# Editing a minibinder against Cas2

The target is the CRISPR-associated endoribonuclease Cas2, from Euryarchaeota.

Target sequence: MPSKFVLIAYDITDNSLRNRLVDVLFYFNLQRVQYSVFLGYISETHLNHMVEQIYDDFEHEDVKILIVEICKGCFKNIRSINYDIPKEERKHLVV

Starting binder: MLEEIEKLSPLEAAFLLAEIYVGASRRNARAWERLEAVREAGASEEEVEALARRIAEAWEQDRQIMEEIMERKGLKAYFITRRN

The predicted pose of the binder on its target:
């Protein structure tokens, strides 16, 4: 079963925006393990859908969201994808 | 610090990455707020530009740390923040 193990962390001060993200994370069956941290298994297809939805829902909002894939084989994919952490605090970079 | 990272499990590394990201993001936001205050107080464009460069340099240092963690631990990450 090609599942990914993922961690999602966020820093969102607005209650409405935070609840919207939380609803998305619950929809994808992730578990809240800390106030601002979710964790769980998700298929690659669902992960891609979730990332797209979060990007679309929040790209223009004042939020900070980090999604991390934890996969034993993922080091090759990272090296083969041109991937950068944002150079400016207010920009988003999708890999 | 990198030697300590090698001892972390991938999950522990993901939590560390999240902590660094949130902390760096908060420091960066506060730094830009301070820059705006200095500009409104009448600082010259040269002073404001120098402060902006220092803010960018600090972010670049944090970015390099986060990138190293991801490379060493084989993590793939998506960073979602307001686009400007």
């Amino acid at each position: 079963m090609p599942s990914k193990f993922v961690l999602i962390a966020y820093d969102i001060t607005d209650n409405s925006l935070r609840n919207r993200l939380v609803d998305v994370l619950f929809y994808f069956n992730l578990q809240r393990v800390q106030y601002s941290v979710f964790l769980g298994y998700i298929s690659e297809t669902h992960l891609n859908h979730m990332v797209e939805q979060i990007y679309d829902d929040f790209e223009h909002e004042d939020v900070k969201i980090l999604i991390v894939e934890i996969c034993k084989g993922c080091f090759k994919n990272i090296r083969s994808i041109n991937y950068d952490i944002p150079k400016e605090e207010r920009k988003h970079l999708v890999v | 610090m990198l030697e300590e990272i090698e001892k972390l499990s991938p999950l522990e590394a993901a939590f560390l990455l999240a902590e660094i990201y949130v902390g760096a993001s908060r420091r960066n936001a506060r730094a830009w707020e301070r820059l705006e205050a200095v500009r409104e107080a009448g600082a010259s464009e040269e002073e404001v530009e120098a402060l902006a460069r220092r803010i960018a340099e600090a972010w670049e240092q944090d970015r390099q740390i986060m990138e190293e963690i991801m490379e060493r631990k084989g993590l793939k990450a998506y960073f979602i923040t307001r686009r400007n």

All structures and effects on binding here come from computational predictions of the interface, not from measurements.

## Trial 1: Pro10Tyr/Ala14Met/Leu17Val

In the binder's second helix, Pro10 grazes target Ile70, Ala14 meets target Leu7, Val68 and Ile70, and Leu17 rests against target Leu66 and Val68. Computed binding goes down sharply, so the starting binder remains the working design. The variant cannot be placed reliably. Methionine may overfill the space around alanine, though any of the edits could be responsible.

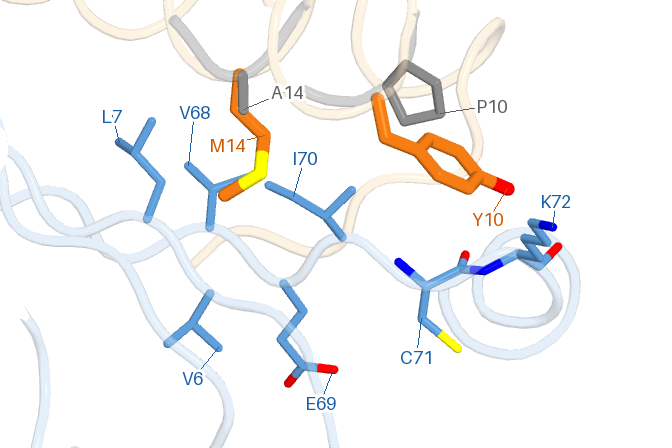
Ala14Met and Pro10Tyr laid onto the earlier pose, with old side chains gray, new ones orange, and target residues, including Leu7, Val68 and Ile70, blue. In every panel, a dashed line is a polar contact in that particular model; the discussion ignores those that don't recur across predictions.

## Trial 2: Phe15Ala/Tyr21Phe

On the same helix, Phe15 contacts target Leu7 and Val37, while Tyr21 lies along target Lys64, Ile65 and Leu66. The modelled interface deteriorates. In a shifted pose, Phe21 adds target Ala9 and Tyr10, but Ala15 hardly reaches target Leu7. Losing that hydrophobic cover probably outweighs any gain.

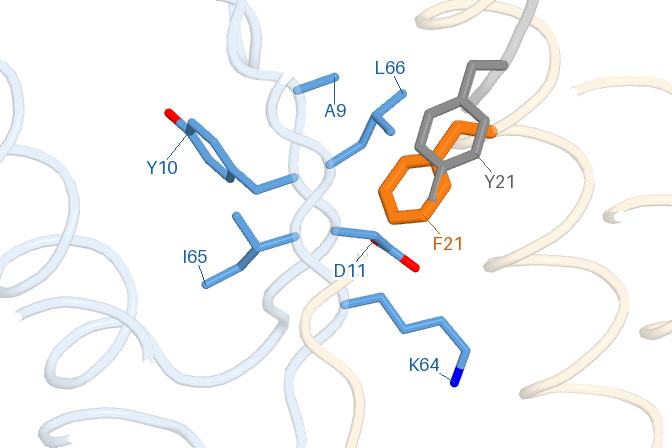
Tyr21Phe among target Ala9, Tyr10, Lys64, Ile65 and Leu66.

## Trial 3: Tyr21Phe/Val22Ile/Asp62Ser

Tyr21Phe returns with edits to binder Val22, which touches target Asp11, and third-helix Asp62, which has no stable target contact. Computed binding goes up, and this becomes the working design. The binder shifts, bringing both Phe21 and Ile22 against target Ala9. More hydrophobic side chains plausibly suit this patch, although no single edit can take the credit.

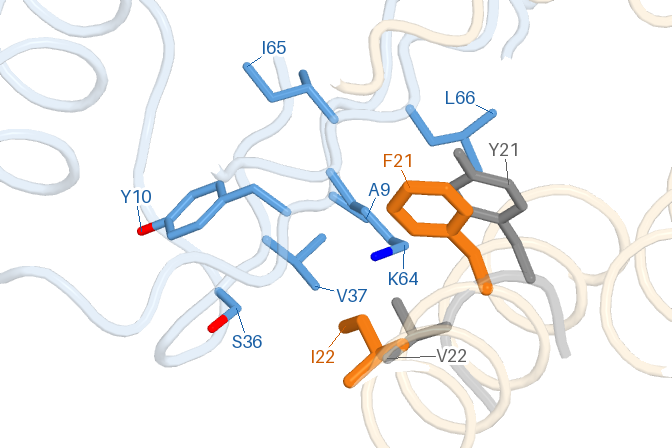
Tyr21Phe and Val22Ile near target Ala9, Lys64, Ile65 and Leu66.

## Trial 4: Phe21Leu/Phe79Tyr/Ile80Met

Binder Phe21 spans target Ala9 and Lys64 through Leu66. On the binder's strand, Phe79 touches target Leu66, and Ile80 meets target Ile54 while pairing backbones with target Ile65. The modelled interface deteriorates. Tyr79 and Met80 reach further across the target, but Leu21 loses target Lys64 and Ile65, suggesting that leucine cannot replace the broad ring.

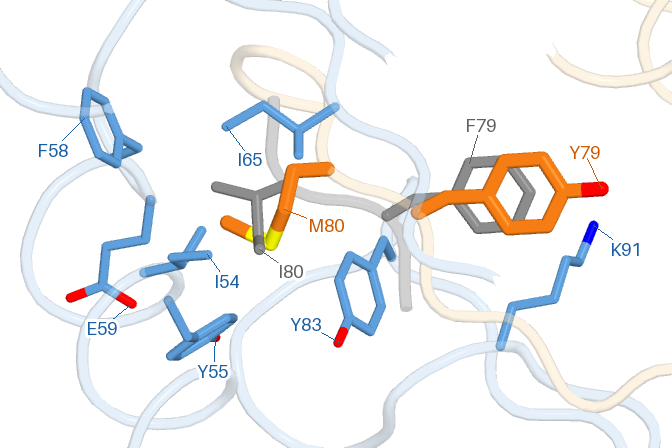
Ile80Met and Phe79Tyr with target Ile54, Phe58, Ile65 and Lys91.

## Trial 5: Pro10Phe

Binder Pro10 makes only glancing contact with target Ile70. With phenylalanine there, computed binding goes down. The ring finds target Lys72 and the pose moves. Proline's compact, rigid shape may help seat this end of the helix.

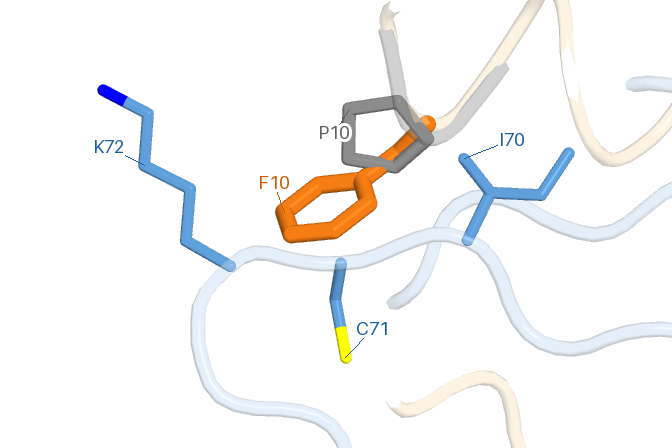
Pro10Phe beside target Ile70, Cys71 and Lys72, with the old binder laid onto the new pose.

## Trial 6: Pro10Val/Leu11Gln/Arg82Glu

Binder Pro10 brushes target Ile70, Leu11 touches target Leu39, and Arg82, in the binder's tail, lies against target His60, Glu61 and Asp62. The modelled interface deteriorates. The pose changes, with Val10 meeting target Cys74 and Gln11 target Phe75. Glu82 sits near the likewise negative target Asp62, so repulsion probably contributes.

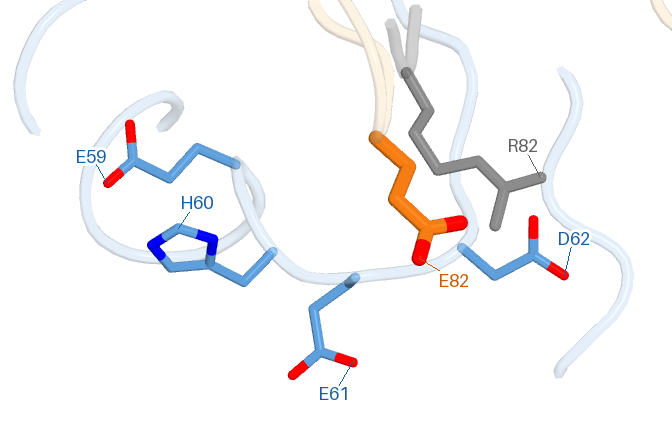
Arg82Glu facing target Glu59, His60, Glu61 and Asp62.

## Trial 7: Ser25Ala

Ser25, on the binder's second helix, touches target Asp11 and Lys64. The modelled interface improves, and Ala25 joins the working design. Alanine keeps both neighbours in an adjusted pose, so the contacts do not explain the gain. It may stabilize the helix or avoid the cost of burying a hydroxyl.

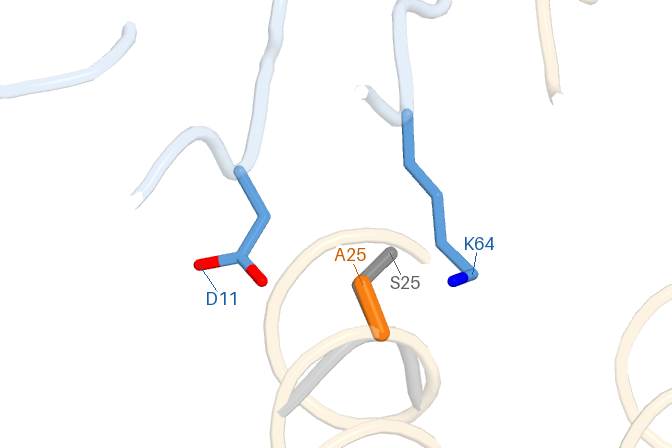
Ser25Ala near target Asp11 and Lys64, with the old binder laid onto the new pose.

## Trial 8: Ala18Phe/Arg82Tyr

Second-helix Ala18 lightly touches target Leu7, Ala9, Val37 and Leu66, while binder Arg82 contacts target Glu61 and Asp62. Computed binding goes down. Phe18 reaches target Ala9, Tyr10 and Leu66, but the binder moves and its Phe15 and Leu17 lose contacts. Tyr82 trades the acidic partners for target His60. Crowding, lost positive charge or both could be at fault.

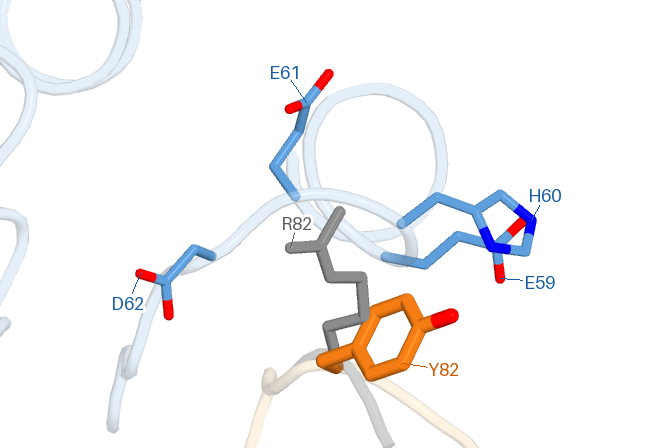
Arg82Tyr beside target His60, Glu61 and Asp62.

## Trial 9: Ile22Val/Leu75Ala

Binder Ile22 rests on target Ala9, and Leu75, in the loop before the binder's strand, on target Val68. The modelled interface deteriorates severely. In the altered pose, Val22 only skims target Ala9 and Tyr10, Ala75 meets target Ile70, and binder Phe15 leaves target Leu7. Shortening both side chains probably loosens the hydrophobic fit.

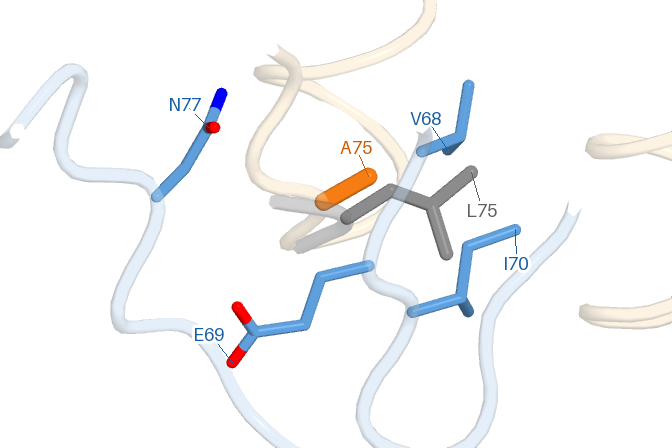
Leu75Ala near target Val68 and Ile70, with the old binder laid onto the new pose.

## Trial 10: Glu19Asp/Ser62Ala

Neither Glu19 in the binder's second helix nor Ser62 in its third consistently touches the target. Computed binding holds about level, and the edits are not kept. The replacements also lack lasting contacts, which may explain the tolerance.

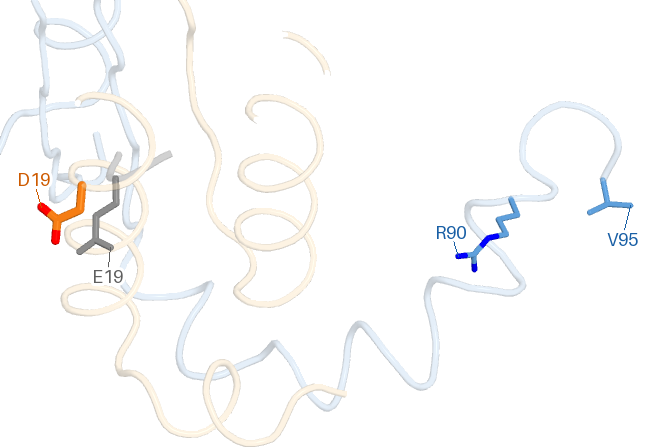
Glu19Asp with target Arg90 and Val95.

## Trial 11: Met1Glu/Phe21Gln/Ile22Val

Binder Met1 has no regular target partner. Phe21 and Ile22 share target Ala9, with the ring also covering target Lys64 through Leu66. Computed binding goes down steeply, and no dependable bound arrangement emerges. A polar glutamine beside a shorter valine likely undermines the hydrophobic patch, though the edits' effects cannot be separated.

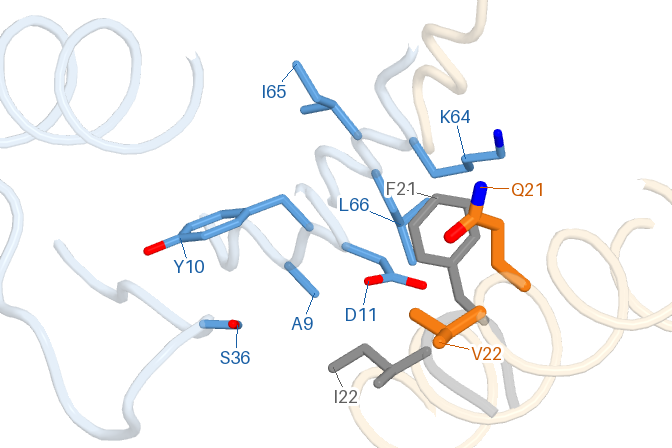
Phe21Gln and Ile22Val with target Ala9, Lys64, Ile65 and Leu66.

## Trial 12: Ala77Leu

Ala77, on the binder's strand, sits against target Val68. The modelled interface deteriorates with leucine. It adds target Leu66, but the pose shifts, separating binder Ala14 from target Ile70 and loosening binder Tyr78 against target Glu69. The extra bulk seems to act as a wedge.

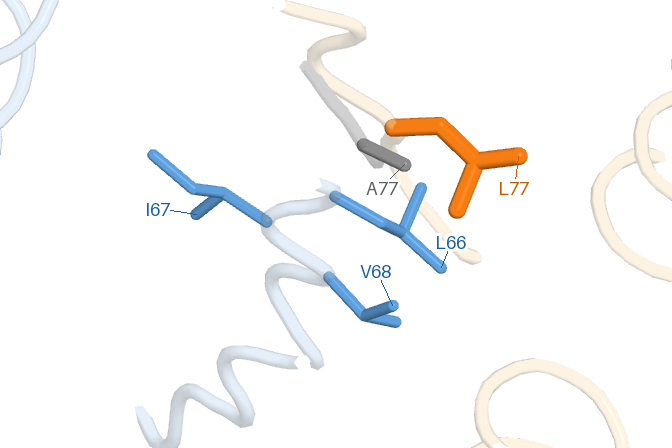
Ala77Leu beside target Leu66, Ile67 and Val68, with the old binder laid onto the new pose.

## Trial 13: Glu4Thr/Trp59Met/Arg82Ala

In the binder, first-helix Glu4 makes no lasting target contact, third-helix Trp59 touches target Lys64, and Arg82 meets target Glu61 and Asp62. Computed binding goes down. Met59 loses its hold, Ala82 only grazes the target's acidic loop, and binder Asn28 gives up a hydrogen bond to target Lys64. Any of these losses could matter.

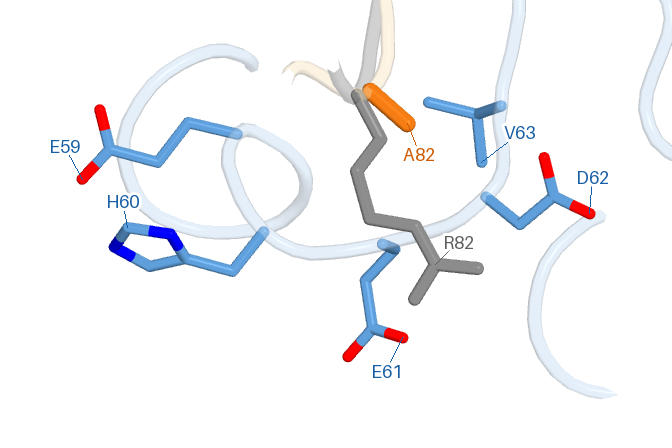
Arg82Ala near target Glu59, Glu61, Asp62 and Val63.

## Trial 14: Ile20Val/Lys76Pro

Second-helix Ile20 has no consistent target partner, while Lys76 on the binder's strand forms a backbone hydrogen bond with target Glu69. The modelled interface deteriorates. Pro76 retains a backbone bond and adds target Cys74 as the pose moves. Proline lacks both a positive charge and a backbone NH, which may weaken the pairing.

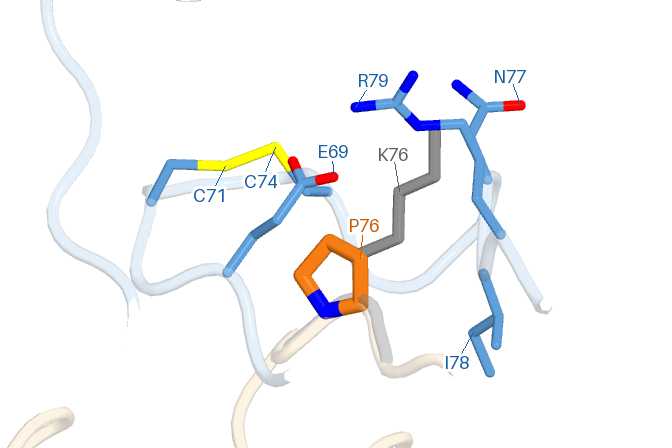
Lys76Pro near target Glu69 and Cys74, with the old binder laid onto the new pose.

## Trial 15: Thr81Glu/Arg82Lys

In the binder's tail, Thr81 touches target Lys64, and Arg82 target Glu61 and Asp62. Computed binding goes up, and both edits enter the working design. Lys82 lies against target His60 and Glu61, while Glu81 brushes target Glu59, Val63 and Lys64. Lysine preserves a positive charge by the acidic loop, but the contacts give no clear reason for the gain.

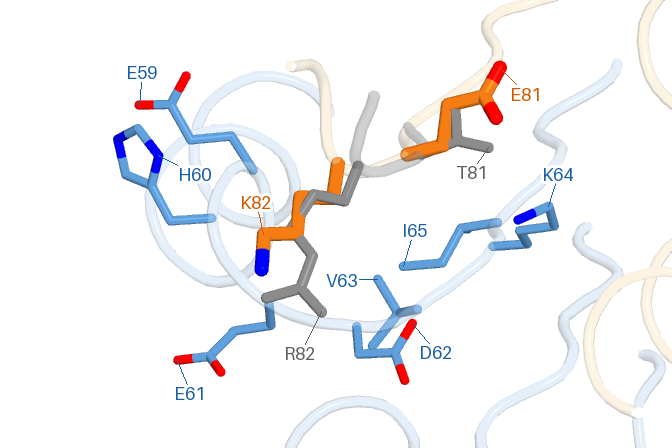
Arg82Lys and Thr81Glu along target Glu59 through Ile65.

## Trial 16: Glu4Phe/Ile80Val

Binder Glu4 lacks a stable target contact, whereas Ile80 nestles among target Ile54, Phe58, Ile65 and Ile67. The modelled interface is about as good as before, and the working design stands. Val80 keeps the backbone bond to target Ile65 and contacts target Ile54, Tyr55, Phe58 and Glu59. A smaller branched side chain apparently suffices.

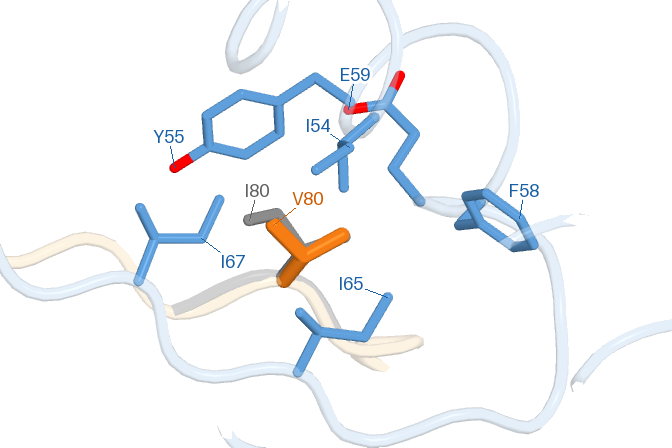
Ile80Val among target Ile54, Tyr55, Phe58, Ile65 and Ile67.

## Trial 17: Pro10Leu/Leu11Ile/Lys76Ile

Binder Pro10 now touches target Cys74, Leu11 meets target Phe5, and Lys76 forms a salt bridge with target Glu69. Computed binding goes down. Leu10 contacts target Ile70, Ile11 stays on target Phe5, and Ile76 keeps the backbone bond without the salt bridge. The lost charge and the lost proline are both plausible causes.

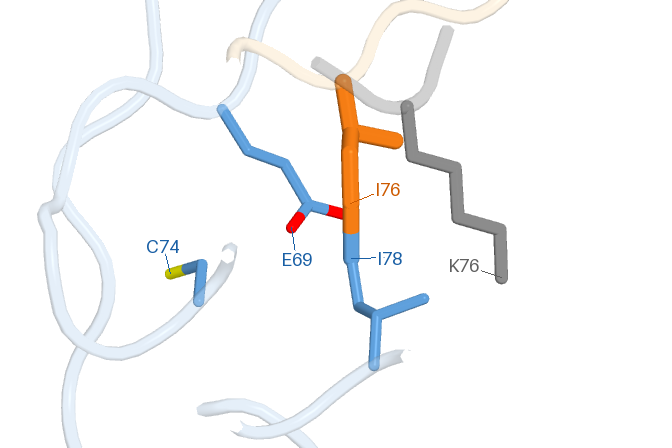
Lys76Ile beside target Glu69, Cys74 and Ile78.

## What Cas2 wants from a binder

The best design carries Tyr21Phe/Val22Ile/Ser25Ala/Asp62Ser/Thr81Glu/Arg82Lys. Its interface is confidently modelled, and its computed binding is far above the starting binder's.

Final binder: MLEEIEKLSPLEAAFLLAEIFIGAARRNARAWERLEAVREAGASEEEVEALARRIAEAWEQSRQIMEEIMERKGLKAYFIEKRN

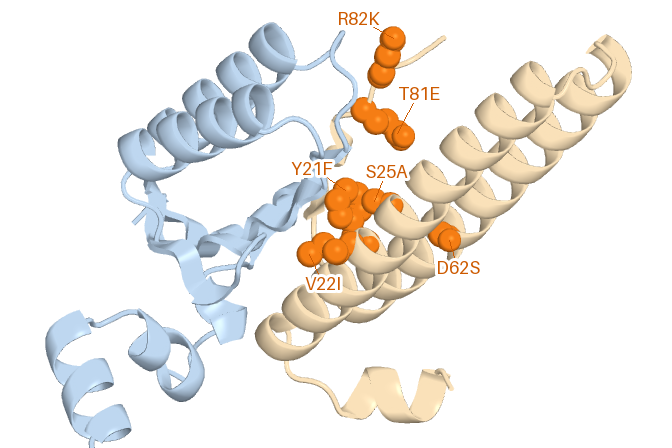
The whole final complex, with the target pale blue, the binder pale orange and side chains that differ from the start as orange spheres.

The predictions favor a hydrophobic helix face laid across the target's strands. On the binder, that means large side chains at Phe15, Phe21 and Ile22, supported by Leu11, Leu17 and the loop's Leu75. Small alanines are favored at 14, 18, 25 and strand position 77, and proline at 10.

They also favor a binder strand whose Lys76, Tyr78 and Ile80 pair backbones with target Glu69, Ile67 and Ile65, with valine tolerated at 80. Around this core, binder Arg26, Lys76 and Lys82 offer positive charge to target Asp11, Glu69 and the acidic loop, while binder Asn28 and Trp59 hold target Lys64.

Many of these preferences rest on combined edits, but the predictions argue against enlarging the alanines, shrinking the helix's hydrophobic anchors or making them polar, replacing Pro10, and removing positive charge at binder positions 76 and 82.